The target is an anti-sigma factor antagonist from Micromonosporaceae.

Target sequence: MGYNVETGKEAAMVSKYGISITNGVCGIKLAGELDFANSEQVSDWLFNVIEKNSCPVFELDLAELGFLDSSGISVLVIAARLINRRGAKLQSVNPQPAVRRVIDTTGVNTVLGLR

Starting binder: MRRQLKKLVEVVNEYARESENPLAKRFYRAVAGTLELAREAGTATADKVRELLEFFEAAAARYGVDMEEVLDALYEIIRQ

Here is the predicted structure of the unmutated complex.
Amino acid sequence: MGYNVETGKEAAMVSKYGISITNGVCGIKLAGELDFANSEQVSDWLFNVIEKNSCPVFELDLAELGFLDSSGISVLVIAARLINRRGAKLQSVNPQPAVRRVIDTTGVNTVLGLR
Amino acid sequence: MRRQLKKLVEVVNEYARESENPLAKRFYRAVAGTLELAREAGTATADKVRELLEFFEAAAARYGVDMEEVLDALYEIIRQ
Repeated sequence: MGYNVETGKEAAMVSKYGISITNGVCGIKLAGELDFANSEQVSDWLFNVIEKNSCPVFELDLAELGFLDSSGISVLVIAARLINRRGAKLQSVNPQPAVRRVIDTTGVNTVLGLR
Repeated sequence: MRRQLKKLVEVVNEYARESENPLAKRFYRAVAGTLELAREAGTATADKVRELLEFFEAAAARYGVDMEEVLDALYEIIRQ
């Protein structure tokens, strides 16, 4: 089992993110904010992780994500598209109430695999 | 609510254009983009839009943005 955490290298004051792989699920943790200020940095990391890993399921753990705007949503939607194009599935879990409302209000809950 | 969301997007984009602070311009554009996504989804209620605006207001201070005047204008649009 490979466990790869990318904290510290991109530990500016904006966001933290990491990946773990368990039983064919690539768990992706996003913490802090995903927004206009950091979306390029997060997308560079996230898209590379998706490219390098052949997991049949990718799971976004949103428990520590406190802010999300249209720029961050775009990153996640593009990630979902990349994952789906290779036949894998994206699902999302544990959104904080405010982030959940953003996801629901903008209509991307289904694309992100969030119930 | 779709017509009101279109007007909300227009107002926020005007504030983005008029702002001289580059960080504020980008923040306002992010707000407008998020409202536009809500408009395109077509399911937002006035309460959900209000909650979304409050969410951005809470975040605005982190970026040195005072949204008070913008929010007053936006709330007036929602009330109509």

All structures and effects on binding here come from prediction, so treat them as informed guesses rather than measurements.

## Mutant 1: A38->S

A38, on the binder's second helix, rests against target T105. My guess from the prediction is that A38->S weakens binding severely, so the starting binder remains the working design. Serine still touches T105, and the contacts don't explain so large a loss. Perhaps its hydroxyl is costly to bury there.

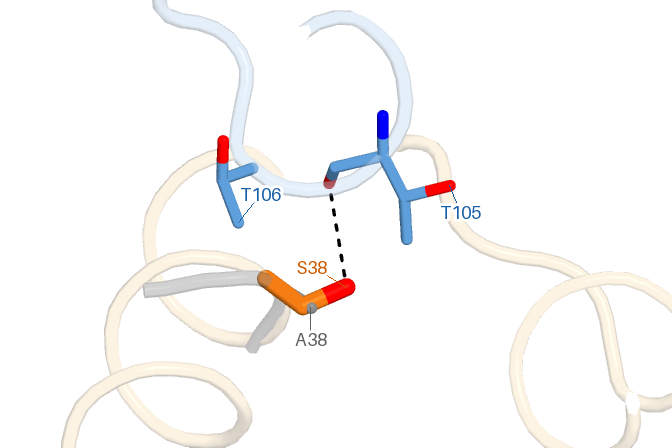
A38->S beside target T105 and T106, with the old side chain gray, the new one orange and target residues blue. These views use one predicted model apiece and draw its polar contacts as dashes; the description keeps to bonds found in a majority of the models.

## Mutant 2: F27->N and L37->F

On the same helix, F27 lies against target F36, and L37 against target S70, I73 and T106. Computationally, the double mutant binds less well than the working design and is dropped. N27 hardly reaches F36, and F37 keeps I73 and T106 but loses S70. Binder A30 and F56 also lose contact with target F36 and F67, respectively. Poorer hydrophobic packing is plausible, though either substitution could be responsible.

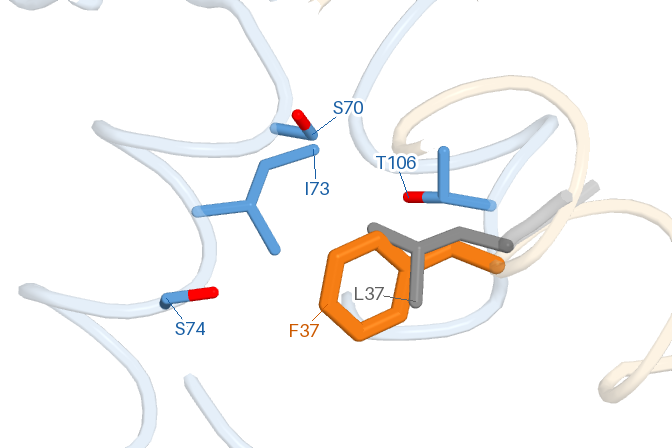
L37->F with target S70, I73, S74 and T106.

## Mutant 3: E51->I

Next is E51->I, on the binder's third helix, where the glutamate forms a salt bridge with target R101. Predicted binding is diminished, so E51 stays. Isoleucine touches R101 but cannot pair with its charge, which probably contributes. Binder L52 and F56 also come away from target V102 and F67.

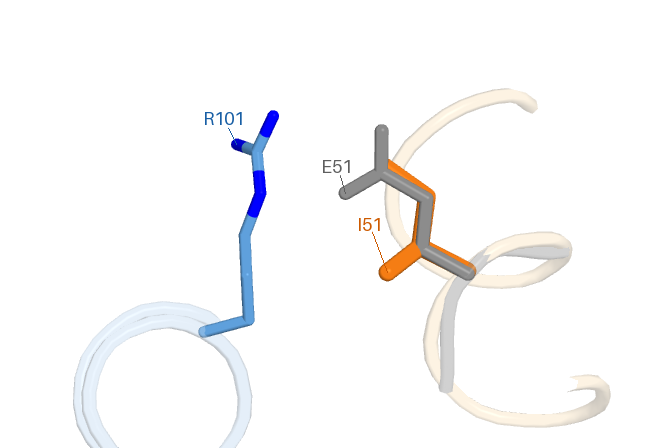
E51->I beside target R101.

## Mutant 4: A59->K

A59, farther along the third helix, touches target F67. I expect A59->K to strengthen binding, and this mutant becomes the working design. Lysine keeps F67 and forms salt bridges with E33 and D35 in a target loop, while binder L23 loses target F36 and binder Y63 loses its hydrogen bond to D35. A positive charge suits that acidic loop, but these contacts alone don't establish the cause of the gain.

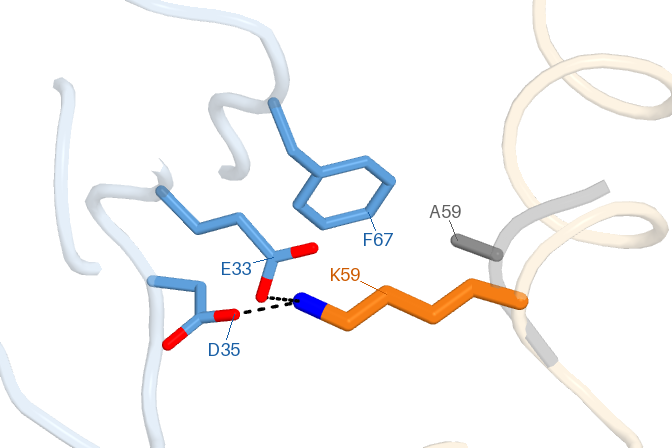
A59->K with target E33, D35 and F67.

## Mutant 5: K48->Q and F55->H

Both sit on the third helix, K48 just grazing target T105 and F55 lying against target F67, A98 and V102. In the model, the pair binds better than the working design, and both are carried forward. Q48 settles against T105. H55 gives up A98 but keeps F67 and V102, and hydrogen-bonds to the backbone of target L68. Binder A30 loses its contacts with target D69 and S70. Either substitution could supply the benefit.

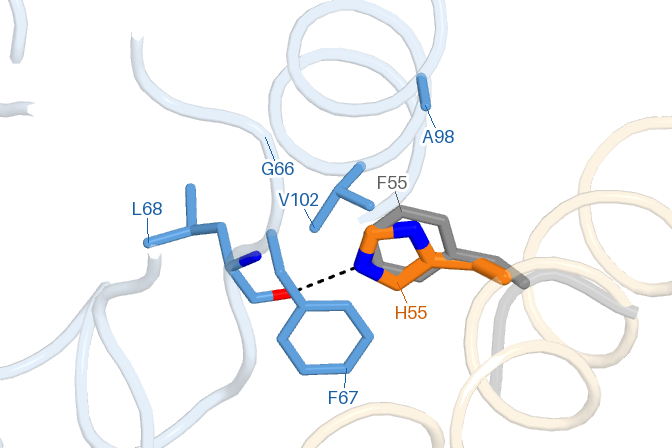
F55->H among target G66, F67, L68, A98 and V102.

## Mutant 6: L37->G

Here L37->G removes the side chain that spans target S70, I73 and T106. Computed binding drops, and the leucine stays. Glycine only brushes T106, so it likely leaves a gap between the two target helices, and it may also loosen the binder's own helix.

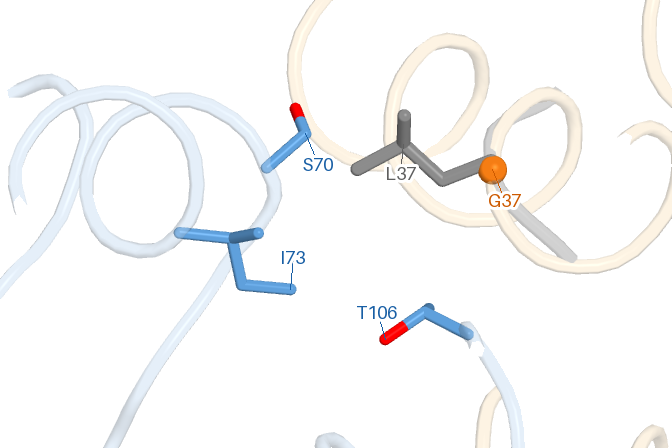
L37->G with target S70, I73 and T106.

## Mutant 7: A30->N and K59->R

A30, on the second helix, touches target F36, while K59 contacts target E33, D35 and F67. My reading of the prediction is that the pair weakens binding, so neither is kept. N30 adds contact with target D69 and hydrogen bonds to target S70 and S71. R59 keeps E33 and F67 but loses D35, and binder A41 leaves target T106. The cause can't be assigned, but extra hydrogen bonds evidently don't guarantee a gain.

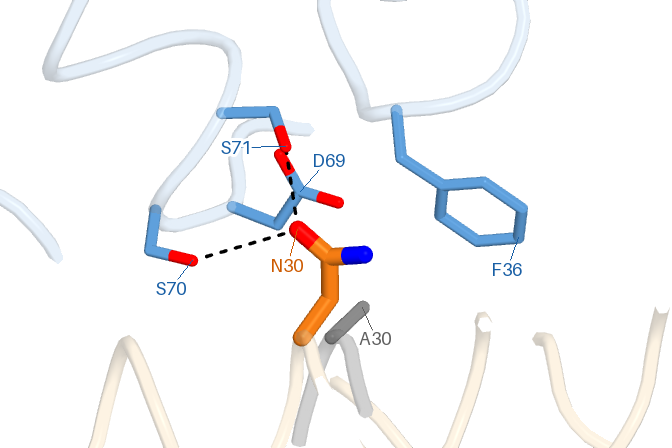
A30->N with target F36, D69, S70 and S71.

## Mutant 8: A38->K

This substitution puts a long, charged side chain where alanine meets target T105. Computationally, the mutant binds far worse than the working design and is discarded. The model finds no reliable bound arrangement, so there are no new contacts to describe. Together with the serine result, this suggests a tight spot that tolerates bulk or polarity poorly.

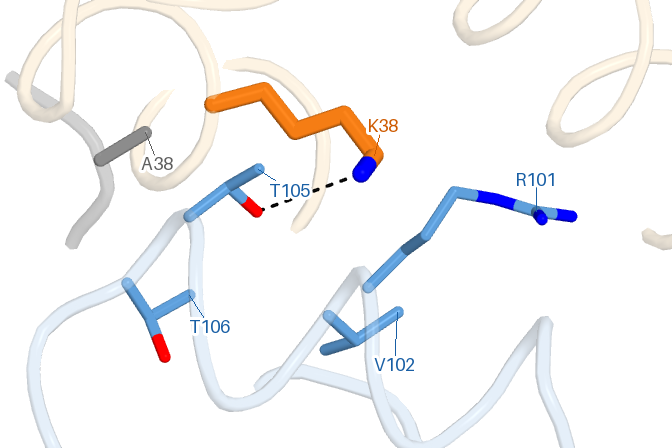
A38->K with target R101, V102, T105 and T106.

## Mutant 9: H55->M

Now take H55->M, where histidine touches target F67 and V102 and hydrogen-bonds to the target's L68 backbone. Predicted binding is essentially unaffected, and H55 stays. Methionine keeps both packing contacts without the hydrogen bond, so filling this space may matter more than making that bond.

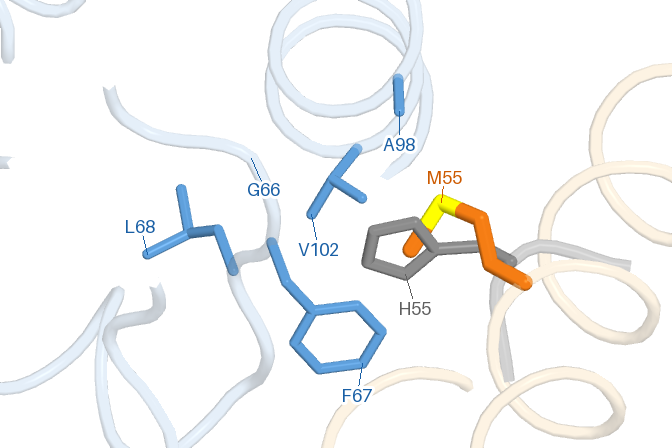
H55->M among target G66, F67, L68, A98 and V102.

## Mutant 10: R62->Q

R62, late in the third helix, touches target M13 and forms a salt bridge with target E33. I expect R62->Q to leave binding about the same, so it isn't adopted. Glutamine makes no lasting contact with the target. The arginine's contacts seem dispensable, perhaps because binder K59 also pairs with E33.

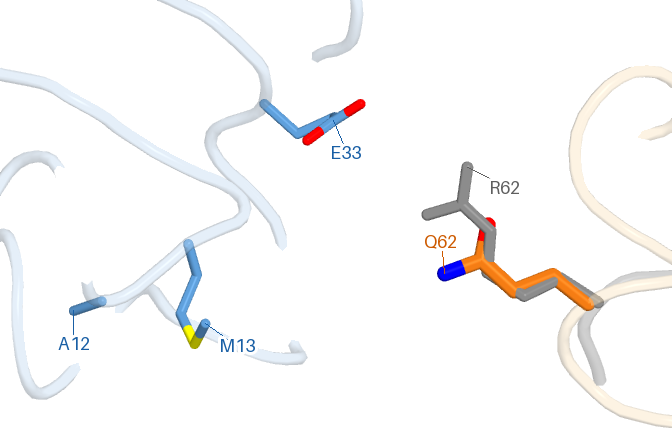
R62->Q with target A12, M13 and E33.

## Mutant 11: F56->Y

F56, on the third helix, lies against target F67 and D69. In the model, the F56->Y mutant compares unfavorably with the working design and is set aside. Tyrosine keeps both contacts, and binder A30 regains target D69 and S70. However, binder H55 loses its bond to target L68, and binder A41 leaves target T106. The added hydroxyl may crowd the site and shift the binder.

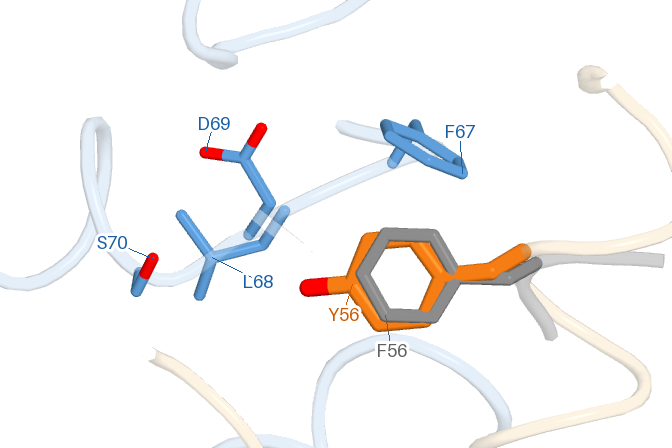
F56->Y with target F67, L68, D69 and S70.

## Mutant 12: F56->H

Here F56->H puts a smaller, polar ring in place of the one touching target F67 and D69. Predicted binding is enhanced, making this the working design. H56 touches only D69, and a compact polar ring may suit that acidic neighbor better. Binder A30 regains its backbone hydrogen bond to target S70 and binder A41 loses target T106, but both also happen with tyrosine, so neither explains the difference.

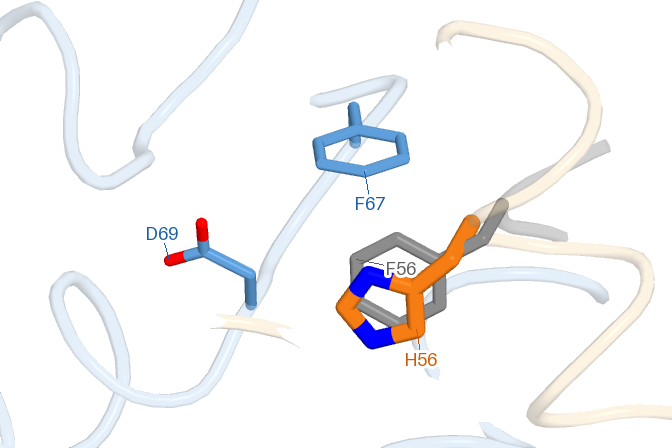
F56->H with target F67 and D69.

## Mutant 13: E51->D and L52->M

E51 pairs with target R101, and its neighbor L52 rests on target V102. My guess, going by the model, is that these substitutions together weaken binding, so both are dropped. D51 keeps the salt bridge, M52 trades V102 for target T105, and binder H55 picks up target A98. Losing the leucine's fit may be the cost, but the shorter acid could matter too.

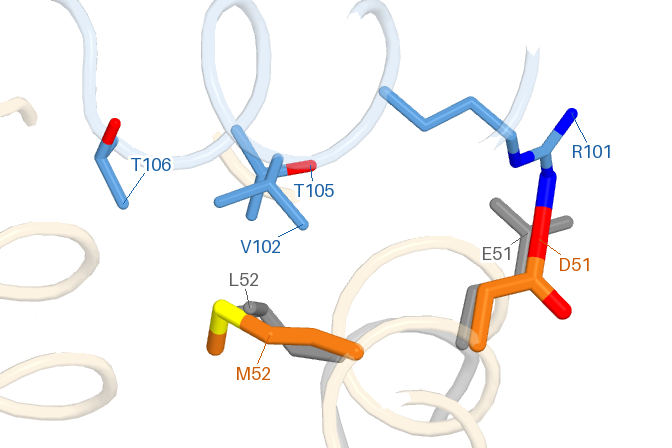
E51->D and L52->M with target R101, V102, T105 and T106.

## Mutant 14: K59->L

K59 bridges to target E33 and D35 and touches target F67. Computationally, the K59->L mutant binds comparably to the working design, which keeps its lysine. Leucine retains only F67, while binder H55 gains target A98. The salt bridges appear unnecessary in this background, perhaps because exposed charges interact nearly as well with water.

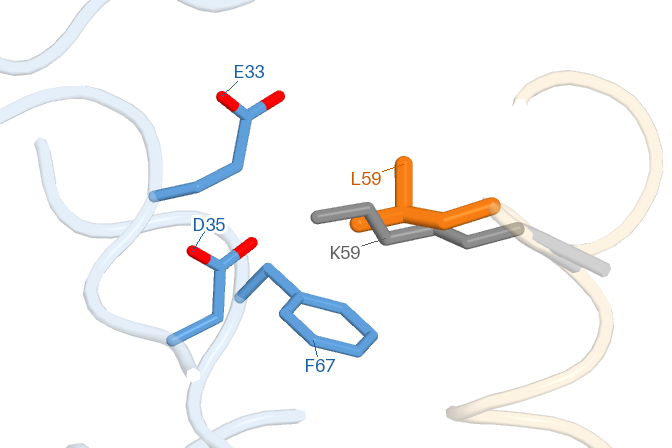
K59->L with target E33, D35 and F67.

## Mutant 15: K59->G

Next, K59->G strips away the side chain contacting target E33, D35 and F67. Computed binding is about unchanged, and K59 stays. Glycine scarcely reaches F67, but binder R62 settles against E33, and binder Y63 regains its hydrogen bond to D35 and touches target A37. These neighbors may compensate, although why lysine improves on alanine earlier remains unclear.

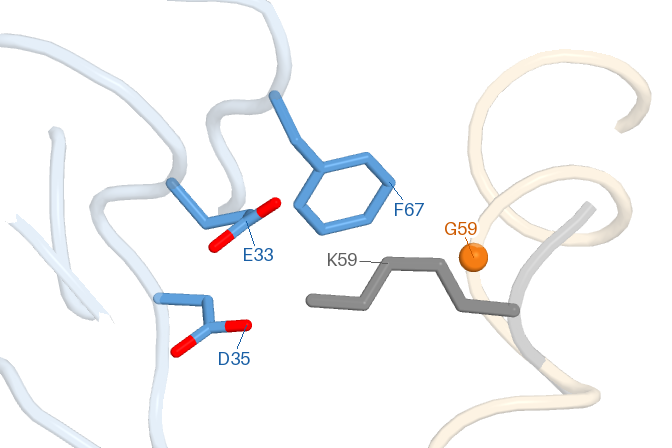
K59->G with target E33, D35 and F67.

## Mutant 16: R26->V

R26, on the second helix, lies against target F36 and hydrogen-bonds to its backbone. I expect R26->V to weaken binding, so the arginine is kept. Valine still touches F36 but cannot make the hydrogen bond, which likely helps anchor the binder to this loop.

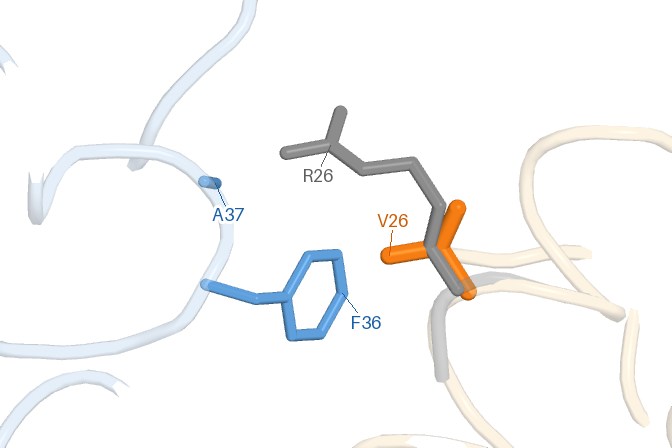
R26->V with target F36 and A37.

## Mutant 17: A41->V

A41, also on the second helix, only skims target T105, T106 and G107. In the model, the A41->V mutant binds about as well as the working design and isn't adopted. Valine rests against T106, and binder H56 gains target F67. There seems to be room at this edge, but little reward for filling it.

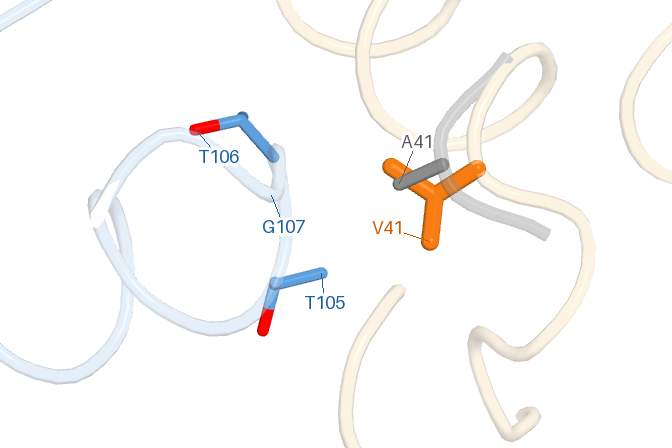
A41->V with target T105, T106 and G107.

## What the target wants

The best design is mutant 12, which carries K48->Q, F55->H, F56->H and A59->K. It is predicted to bind far better than the starting binder, with a confidently modelled interface.

Final binder: MRRQLKKLVEVVNEYARESENPLAKRFYRAVAGTLELAREAGTATADQVRELLEHHEAKAARYGVDMEEVLDALYEIIRQ

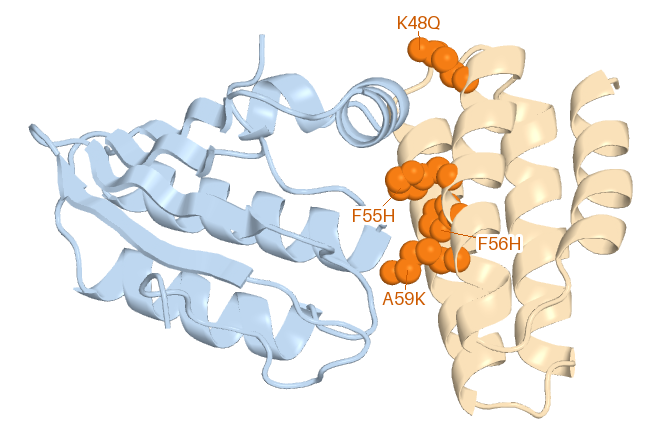
The whole final complex, with the target pale blue, the binder pale orange and side chains that differ from the start as orange spheres.

On the binder's second helix, the predictions favor alanine at 38 against target T105, a leucine-sized hydrophobic residue at 37 against target S70, I73 and T106, and arginine at 26 to reach the backbone of target F36. Binder F27 and A30 also cover F36, and binder T34 hydrogen-bonds to the target's S70 backbone, though none of these three is tested alone.

On the third helix, they favor glutamate at 51 facing target R101 and histidine at 56 beside target D69. Histidine or methionine serves at 55 against target F67 and V102, and L52 and Q48 are reasonable to keep, though neither is tested alone. Positions 41, 59 and 62 look more forgiving, and the salt bridges to target E33 and D35 appear optional.

Above all, the predictions argue against serine or lysine at 38. They also disfavor glycine at 37, valine at 26, isoleucine at 51 and tyrosine at 56.